# Fitting a nanobody to a BlaI/MecI/CopY family regulator

A binder for this site must cover exposed hydrocarbon while accommodating the charged side chains and backbone groups around it. Burying a nonpolar surface is generally favorable, but a polar group that loses its water needs a new partner. The target is a BlaI/MecI/CopY family transcriptional regulator from Actinomycetes, and the binder is a nanobody. All structures and binding effects described here are computed, not measured.

Target sequence: MSTRRPDASADAPDPGRRRSGELESQIVTVLTAAETALTPGEVRERLAPQSDLAYSTVVTILTRLHAKGAVIRERDGRAYRYAALRDAAGLVADRMTRLLTAESDHGSVLRRFVGSLDADDERFLRELLRDGDE

Starting nanobody: DVQLVESGGGLVQPGGSLRLSCAASGFTSRIFVMGWFRQAPGKEREFIGAINFIIDKTTYAVSVKGRFTISRDNSKNTLYLQMNSLRPEDTAVYYCAALAPGQWNLEKNGYWGQGTLVTVSS

Modelled complex:
Amino acid sequence: MSTRRPDASADAPDPGRRRSGELESQIVTVLTAAETALTPGEVRERLAPQSDLAYSTVVTILTRLHAKGAVIRERDGRAYRYAALRDAAGLVADRMTRLLTAESDHGSVLRRFVGSLDADDERFLRELLRDGDE
Amino acid sequence: DVQLVESGGGLVQPGGSLRLSCAASGFTSRIFVMGWFRQAPGKEREFIGAINFIIDKTTYAVSVKGRFTISRDNSKNTLYLQMNSLRPEDTAVYYCAALAPGQWNLEKNGYWGQGTLVTVSS
Repeated sequence: MSTRRPDASADAPDPGRRRSGELESQIVTVLTAAETALTPGEVRERLAPQSDLAYSTVVTILTRLHAKGAVIRERDGRAYRYAALRDAAGLVADRMTRLLTAESDHGSVLRRFVGSLDADDERFLRELLRDGDE
Repeated sequence: DVQLVESGGGLVQPGGSLRLSCAASGFTSRIFVMGWFRQAPGKEREFIGAINFIIDKTTYAVSVKGRFTISRDNSKNTLYLQMNSLRPEDTAVYYCAALAPGQWNLEKNGYWGQGTLVTVSS
């Protein structure tokens, strides 16, 4: 049975997708550090050392983050201000939880996940679980 | 069963102050975020502020920064909202909300209280 993908371009990494993921994390970090909700312009300014970042790119990413629940927004005239209620690590943890919740056999998934941890992460996880239990 | 109960709402004159409380019960140590929202009649719900318990960080809406303060008492699982320099535009039902593991969108999946009415009127 053939599982061939169309053309060699399917194997190449997608630079735009990779950069978007990096920008998403940077934007969440900027929002998490801020004491108030920020406009896309204020977010862009705080990322300004990258210097080639388009305003429309920041708006697109913020809109996507809002659509998937990673940020909240408030209306500010005709525009929005955005706030992150979870940091980047928290968003990763949310994604892990969603993946686990989507499976009916949680025990099988958890066994394989724990089995794949390196020794340091396994030790740290054990410590975290002991602290959560009395 | 997770339950959030707001209290402390009432009638106050412009320039006055109120302190709202949100008592949480049925929670384990798994609550990551708590916050305040408000909704005036005929308007969309508006973010006021929230505290992230994992990183101990508080974020406010620009409209209330410097006038409102969020605080908590970990020993009682109680969130507070101190509201100072109140204006008629602050009139709304105020809601407490919380986000726990497995909930990734506070607005769609969070726990919410029933709300407490704050009326600012001369």

Numbering is sequential along each chain, not by an antibody scheme. In the starting model, binder Phe37, Phe47 and Leu106 cover a patch formed by target Ile72, Ala83 and Leu85, while CDR3 reaches a helix bearing target Asp94 and Arg98. Each mutant of the binder is compared with the reference, the best design so far.

## 1. Ile55 to Arg

Changing Ile55 to Arg is predicted to be severely damaging. In the reference, this CDR2 isoleucine rests against target Asp87. Arginine might seem a natural partner for that acid, but the mutant yields no reliable model of the complex, so the cause remains unclear.

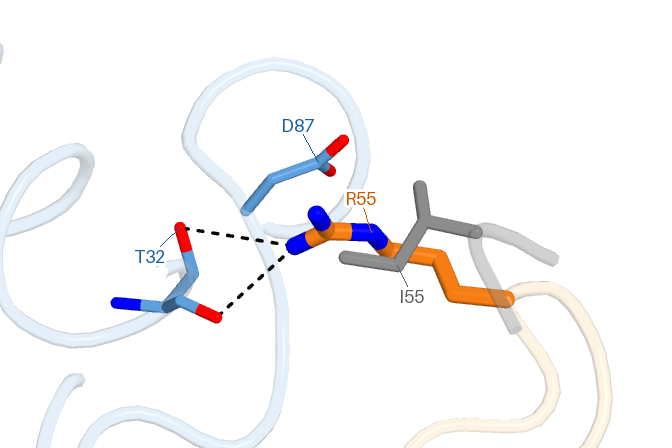
Ile55 to Arg near target Thr32 and Asp87, with the old side chain gray, the new one orange and target residues blue. Each close-up shows one of several predicted models, with close polar atoms joined by dashes; some don't hold up in repeat predictions, and the text doesn't count them.

## 2. Ala50 to Phe

The substitution Ala50 to Phe is predicted to strengthen binding. Alanine in this CDR2 position only grazes target Leu85, whereas the ring lies against target Ile72, Ala83, Ala84 and Leu85. Binder Phe47 also gains contact with target Ala37 and Glu74. Fuller coverage of the nonpolar patch plausibly explains the gain, and this mutant becomes the reference.

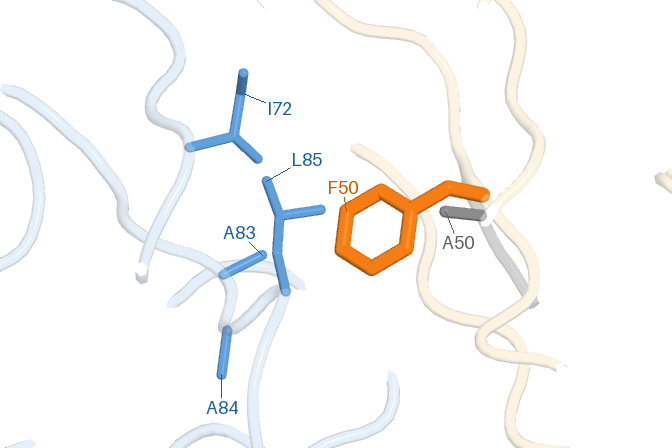
Ala50 to Phe beside target Ile72, Ala83, Ala84 and Leu85.

## 3. Arg30 to Gln and Trp104 to Glu

Together, Arg30 to Gln and Trp104 to Glu are predicted to be tolerated, ranking about level with the reference, which is retained. In CDR1, position 30 gives up marginal contact with target Asp131 and Gly132. In CDR3, tryptophan's packing against target Asp94, Thr97 and Arg98 gives way to a salt bridge with Arg98. The charge pair may compensate for the lost ring.

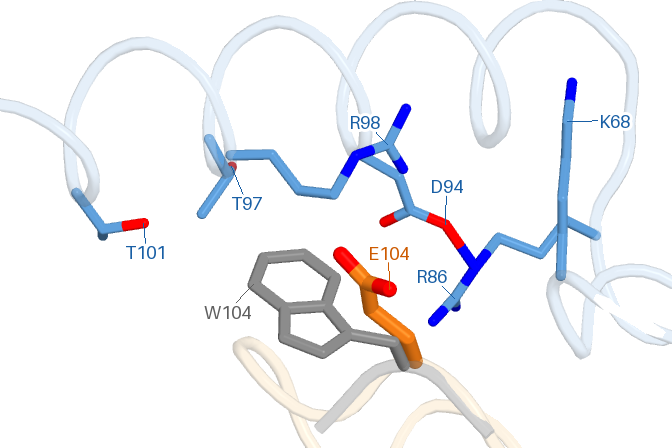
Trp104 to Glu with target residues including Asp94, Thr97 and Arg98.

## 4. Arg30 to Asp and Leu106 to Phe

Predicted affinity falls with Arg30 to Asp and Leu106 to Phe. Asp30 has no lasting partner, while Phe106 in CDR3 meets target Leu85 as leucine does. Nearby, binder Asn105 loses contact with target Gly69, and binder Glu107 loses its hydrogen bond to target His66. The ring may displace its neighbors, although neither substitution is tested alone.

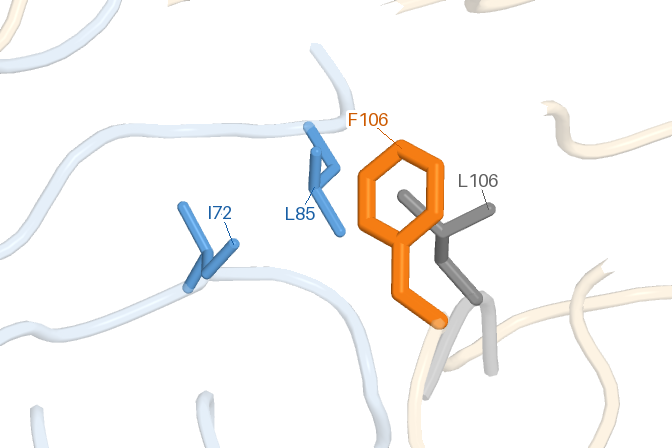
Leu106 to Phe beside target Ile72 and Leu85.

## 5. Arg30 to Tyr and Asn52 to Met

The mutant combining Arg30 to Tyr with Asn52 to Met ranks far worse and cannot be placed reliably on the target. In the reference, Arg30 is peripheral, but Asn52 in CDR2 hydrogen-bonds to the backbone of target Leu85. Methionine lacks the amide for that bond, making it the likelier cause.

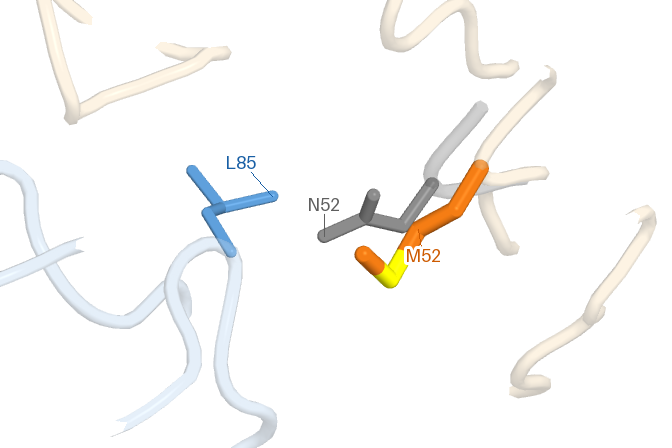
Asn52 to Met near target Leu85, with the mutant laid onto the reference pose.

## 6. Asn52 to Gly and Glu107 to Leu

Pairing Asn52 to Gly with Glu107 to Leu is predicted to weaken binding greatly, and no dependable complex emerges. Glycine removes the side chain that bonds to target Leu85. Leucine might preserve glutamate's packing against target Ile72, but cannot hydrogen-bond to target His66. Either loss could contribute.

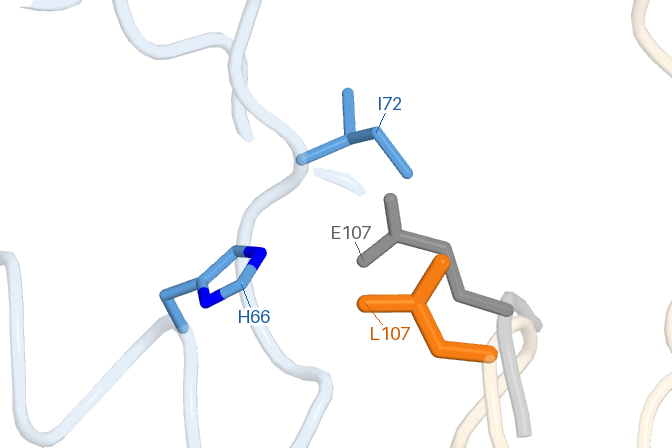
Glu107 to Leu near target His66 and Ile72, with the mutant superimposed on the reference pose.

## 7. Leu99 to Phe

On its own, Leu99 to Phe ranks worse. This CDR3 leucine only brushes target Arg86, and phenylalanine makes similarly faint contact with target Gly69 and Arg86. These contacts do not explain the decline.

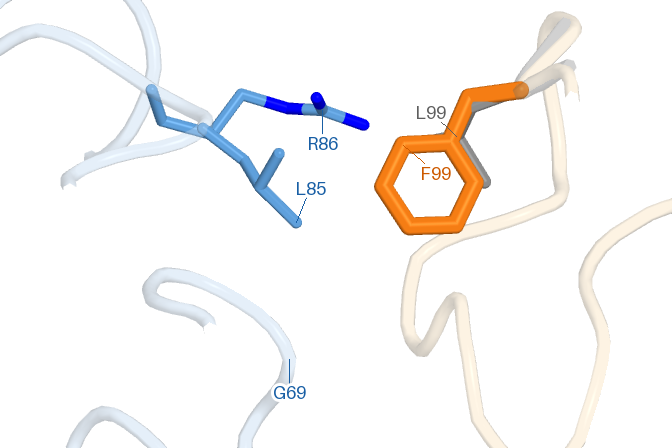
Leu99 to Phe near target Gly69, Leu85 and Arg86.

## 8. Ile55 to Thr and Asn105 to Gly

The combination of Ile55 to Thr and Asn105 to Gly is predicted to be damaging. Both residues shrink, and their packing against target Asp87 and Gly69, respectively, fades to a light touch. Binder Trp104 also gains target Ala70 but loses Thr97. Looser packing is a reasonable explanation, though the effects cannot be separated.

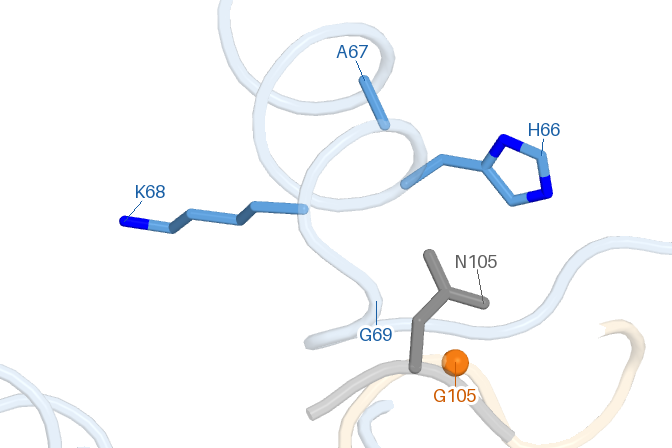
Asn105 to Gly beside target His66, Ala67, Lys68 and Gly69.

## 9. Asn52 to Leu

With Asn52 to Leu alone, predicted affinity falls sharply, and the bound arrangement becomes uncertain. Leucine is close to asparagine in size, but its side chain cannot hydrogen-bond to the backbone of target Leu85. This isolates position 52 and suggests that its polar amide matters, consistent with mutants 5 and 6.

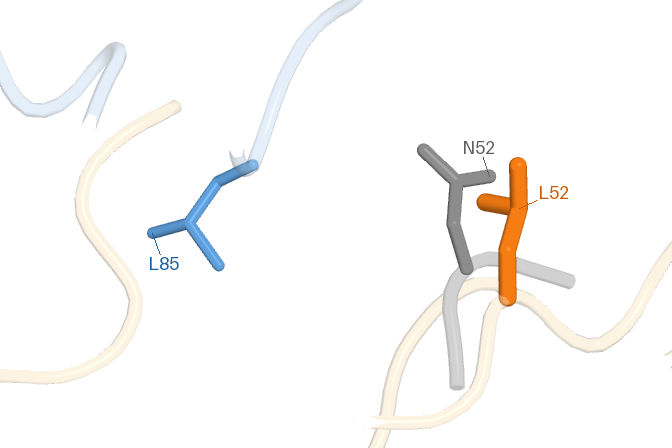
Asn52 to Leu near target Leu85, with the mutant overlaid on the reference pose.

## 10. Phe50 to Val and Trp104 to Phe

Introducing Phe50 to Val with Trp104 to Phe is predicted to be advantageous. Val50 keeps only the contact with target Leu85, while binder Thr59 now reaches target Ala83. Phe104 preserves the packing against target Asp94, Thr97 and Arg98 and adds a backbone hydrogen bond to target Arg86.

The smaller ring may let CDR3 settle more favorably, but the credit belongs to the pair. Both substitutions carry forward in the new reference.

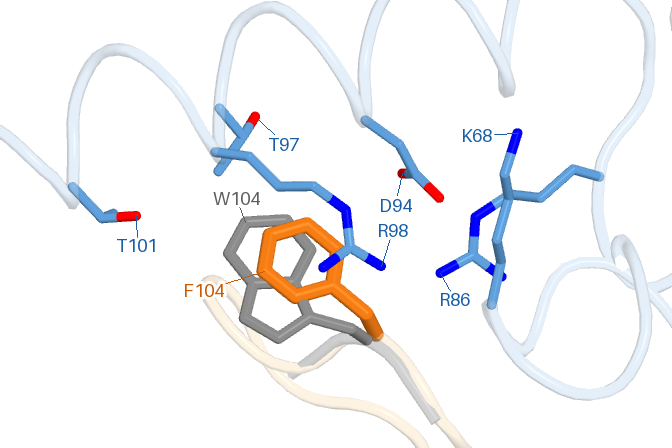
Trp104 to Phe with target residues including Arg86, Asp94, Thr97 and Arg98.

## 11. Ile55 to Arg and Phe104 to Trp

The mutant bearing Ile55 to Arg and Phe104 to Trp ranks far worse. Arg55 forms a salt bridge with target Asp87, but binder Asn52 loses its bond to target Leu85. Trp104 also lacks the hydrogen bond to target Arg86 and the contact with target Thr97. Given mutant 1, arginine probably contributes, perhaps by disturbing CDR2. A new salt bridge need not repay what is lost around it.

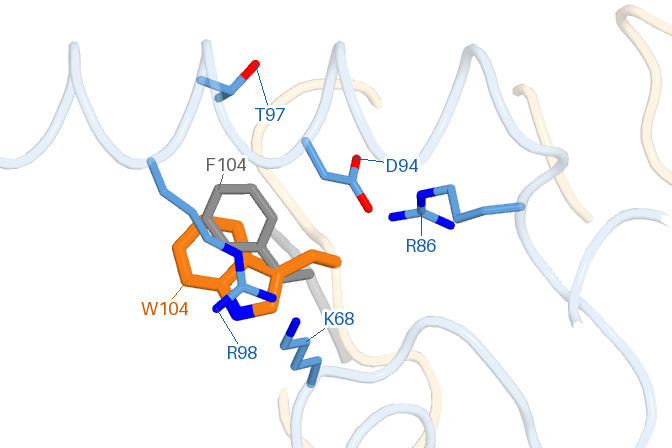
Phe104 to Trp near target Lys68, Arg86, Asp94, Thr97 and Arg98.

## 12. Ser29 to Lys

Changing Ser29 to Lys leaves predicted affinity essentially unchanged, and the reference stands. This CDR1 serine has no persistent target contact, and lysine only skims target Asp133, probably too loosely for the opposite charges to matter.

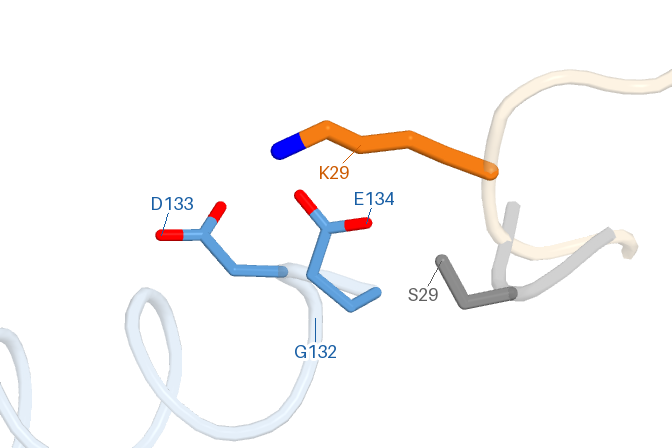
Ser29 to Lys near target Gly132, Asp133 and Glu134.

## 13. Thr59 to Arg and Asn105 to Leu

Thr59 to Arg and Asn105 to Leu together are predicted to weaken binding severely. In CDR2, position 59 trades packing against target Thr36 and Ala83 for contact with target Thr32, including a hydrogen bond to its backbone. Position 105 shifts from target Gly69 to Lys68, and binder Phe47 loses target Ala37 and Arg73. The new contacts may come at the expense of the framework's fit.

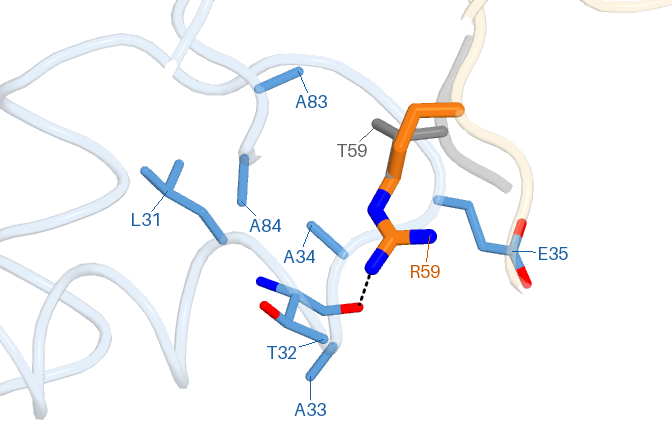
Thr59 to Arg beside target Leu31 through Glu35, Ala83 and Ala84.

## 14. Thr58 to Lys

The substitution Thr58 to Lys is predicted to be tolerated, with no clear gain, and is not kept. Either CDR2 residue makes only glancing contact with target Ala34 and Glu35, so the added charge apparently finds little use.

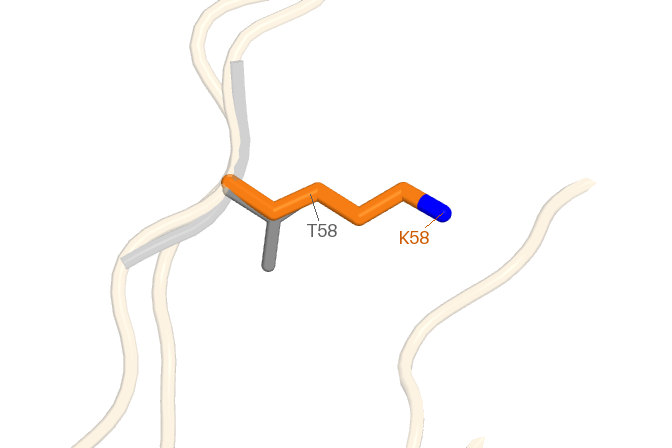
Thr58 to Lys, with no target residue near enough to be drawn.

## 15. Phe32 to Leu and Leu99 to Phe

Combining Phe32 to Leu with Leu99 to Phe gives a mutant that ranks worse. Position 32 in CDR1 largely withdraws from target Arg86, and Phe99 takes over the packing. Meanwhile, binder Phe104 loses its backbone hydrogen bond to that arginine. A ring supplied from another position seems an inadequate replacement.

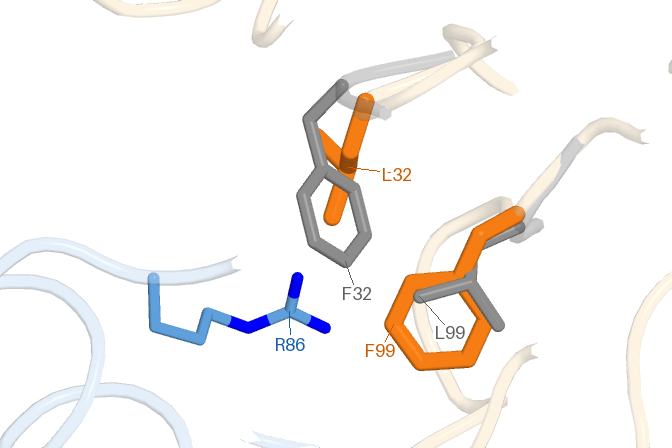
Phe32 to Leu and Leu99 to Phe around target Arg86.

## 16. Glu107 to Trp

Predicted affinity falls with Glu107 to Trp. Glutamate hydrogen-bonds to target His66 and lies against target Ile72, whereas tryptophan holds no stable contact. Binder Val50 gains target Ile72, but binder Leu106 loses target Leu85. The bulky ring probably fits this edge of CDR3 poorly.

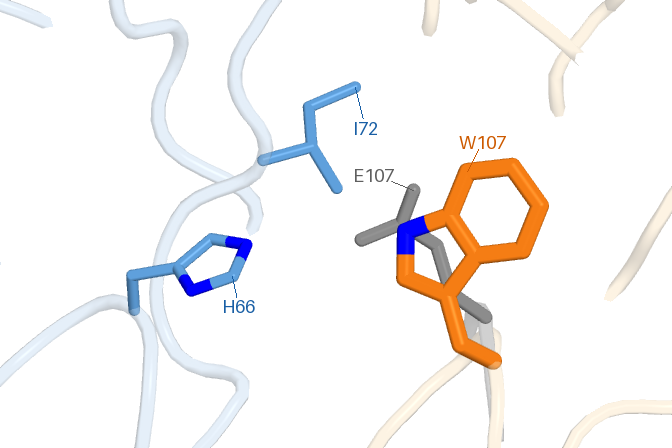
Glu107 to Trp near target His66 and Ile72.

## The resulting design

Mutant 10 is the best overall. It differs from the start by Ala50 to Val and Trp104 to Phe, ranks far better, and has a confidently predicted interface.

Final sequence: DVQLVESGGGLVQPGGSLRLSCAASGFTSRIFVMGWFRQAPGKEREFIGVINFIIDKTTYAVSVKGRFTISRDNSKNTLYLQMNSLRPEDTAVYYCAALAPGQFNLEKNGYWGQGTLVTVSS

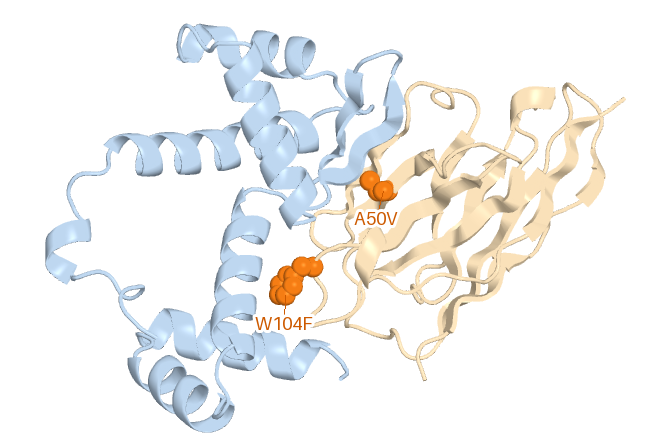
The final complex, with the target pale blue, the binder pale orange and the changed side chains, Val50 and Phe104, as orange spheres.

## What this target wants from a binder

The predictions favor nonpolar coverage of target Ile72, Ala83 and Leu85 by binder Phe37, Phe47, Leu106 and position 50. Phenylalanine at 50 improves on alanine, and valine ranks better still when paired with Phe104 against the target helix.

Around this patch, the favored design keeps Asn52 for the backbone of target Leu85, Glu107 for target His66, Ile55 against target Asp87 and Phe32 against target Arg86. Its framework also bonds through the Tyr60 backbone to target Glu35 and Ala37, and pairs Lys65 with target Glu35, although no mutant tests these contacts.

The predictions most clearly disfavor losing the amide at binder position 52, arginine at 55, phenylalanine at 99 and tryptophan at 107. Paired substitutions suggest similar caution at Thr59, Asn105 and Leu106, while lysine at peripheral positions 29 or 58 brings no predicted benefit.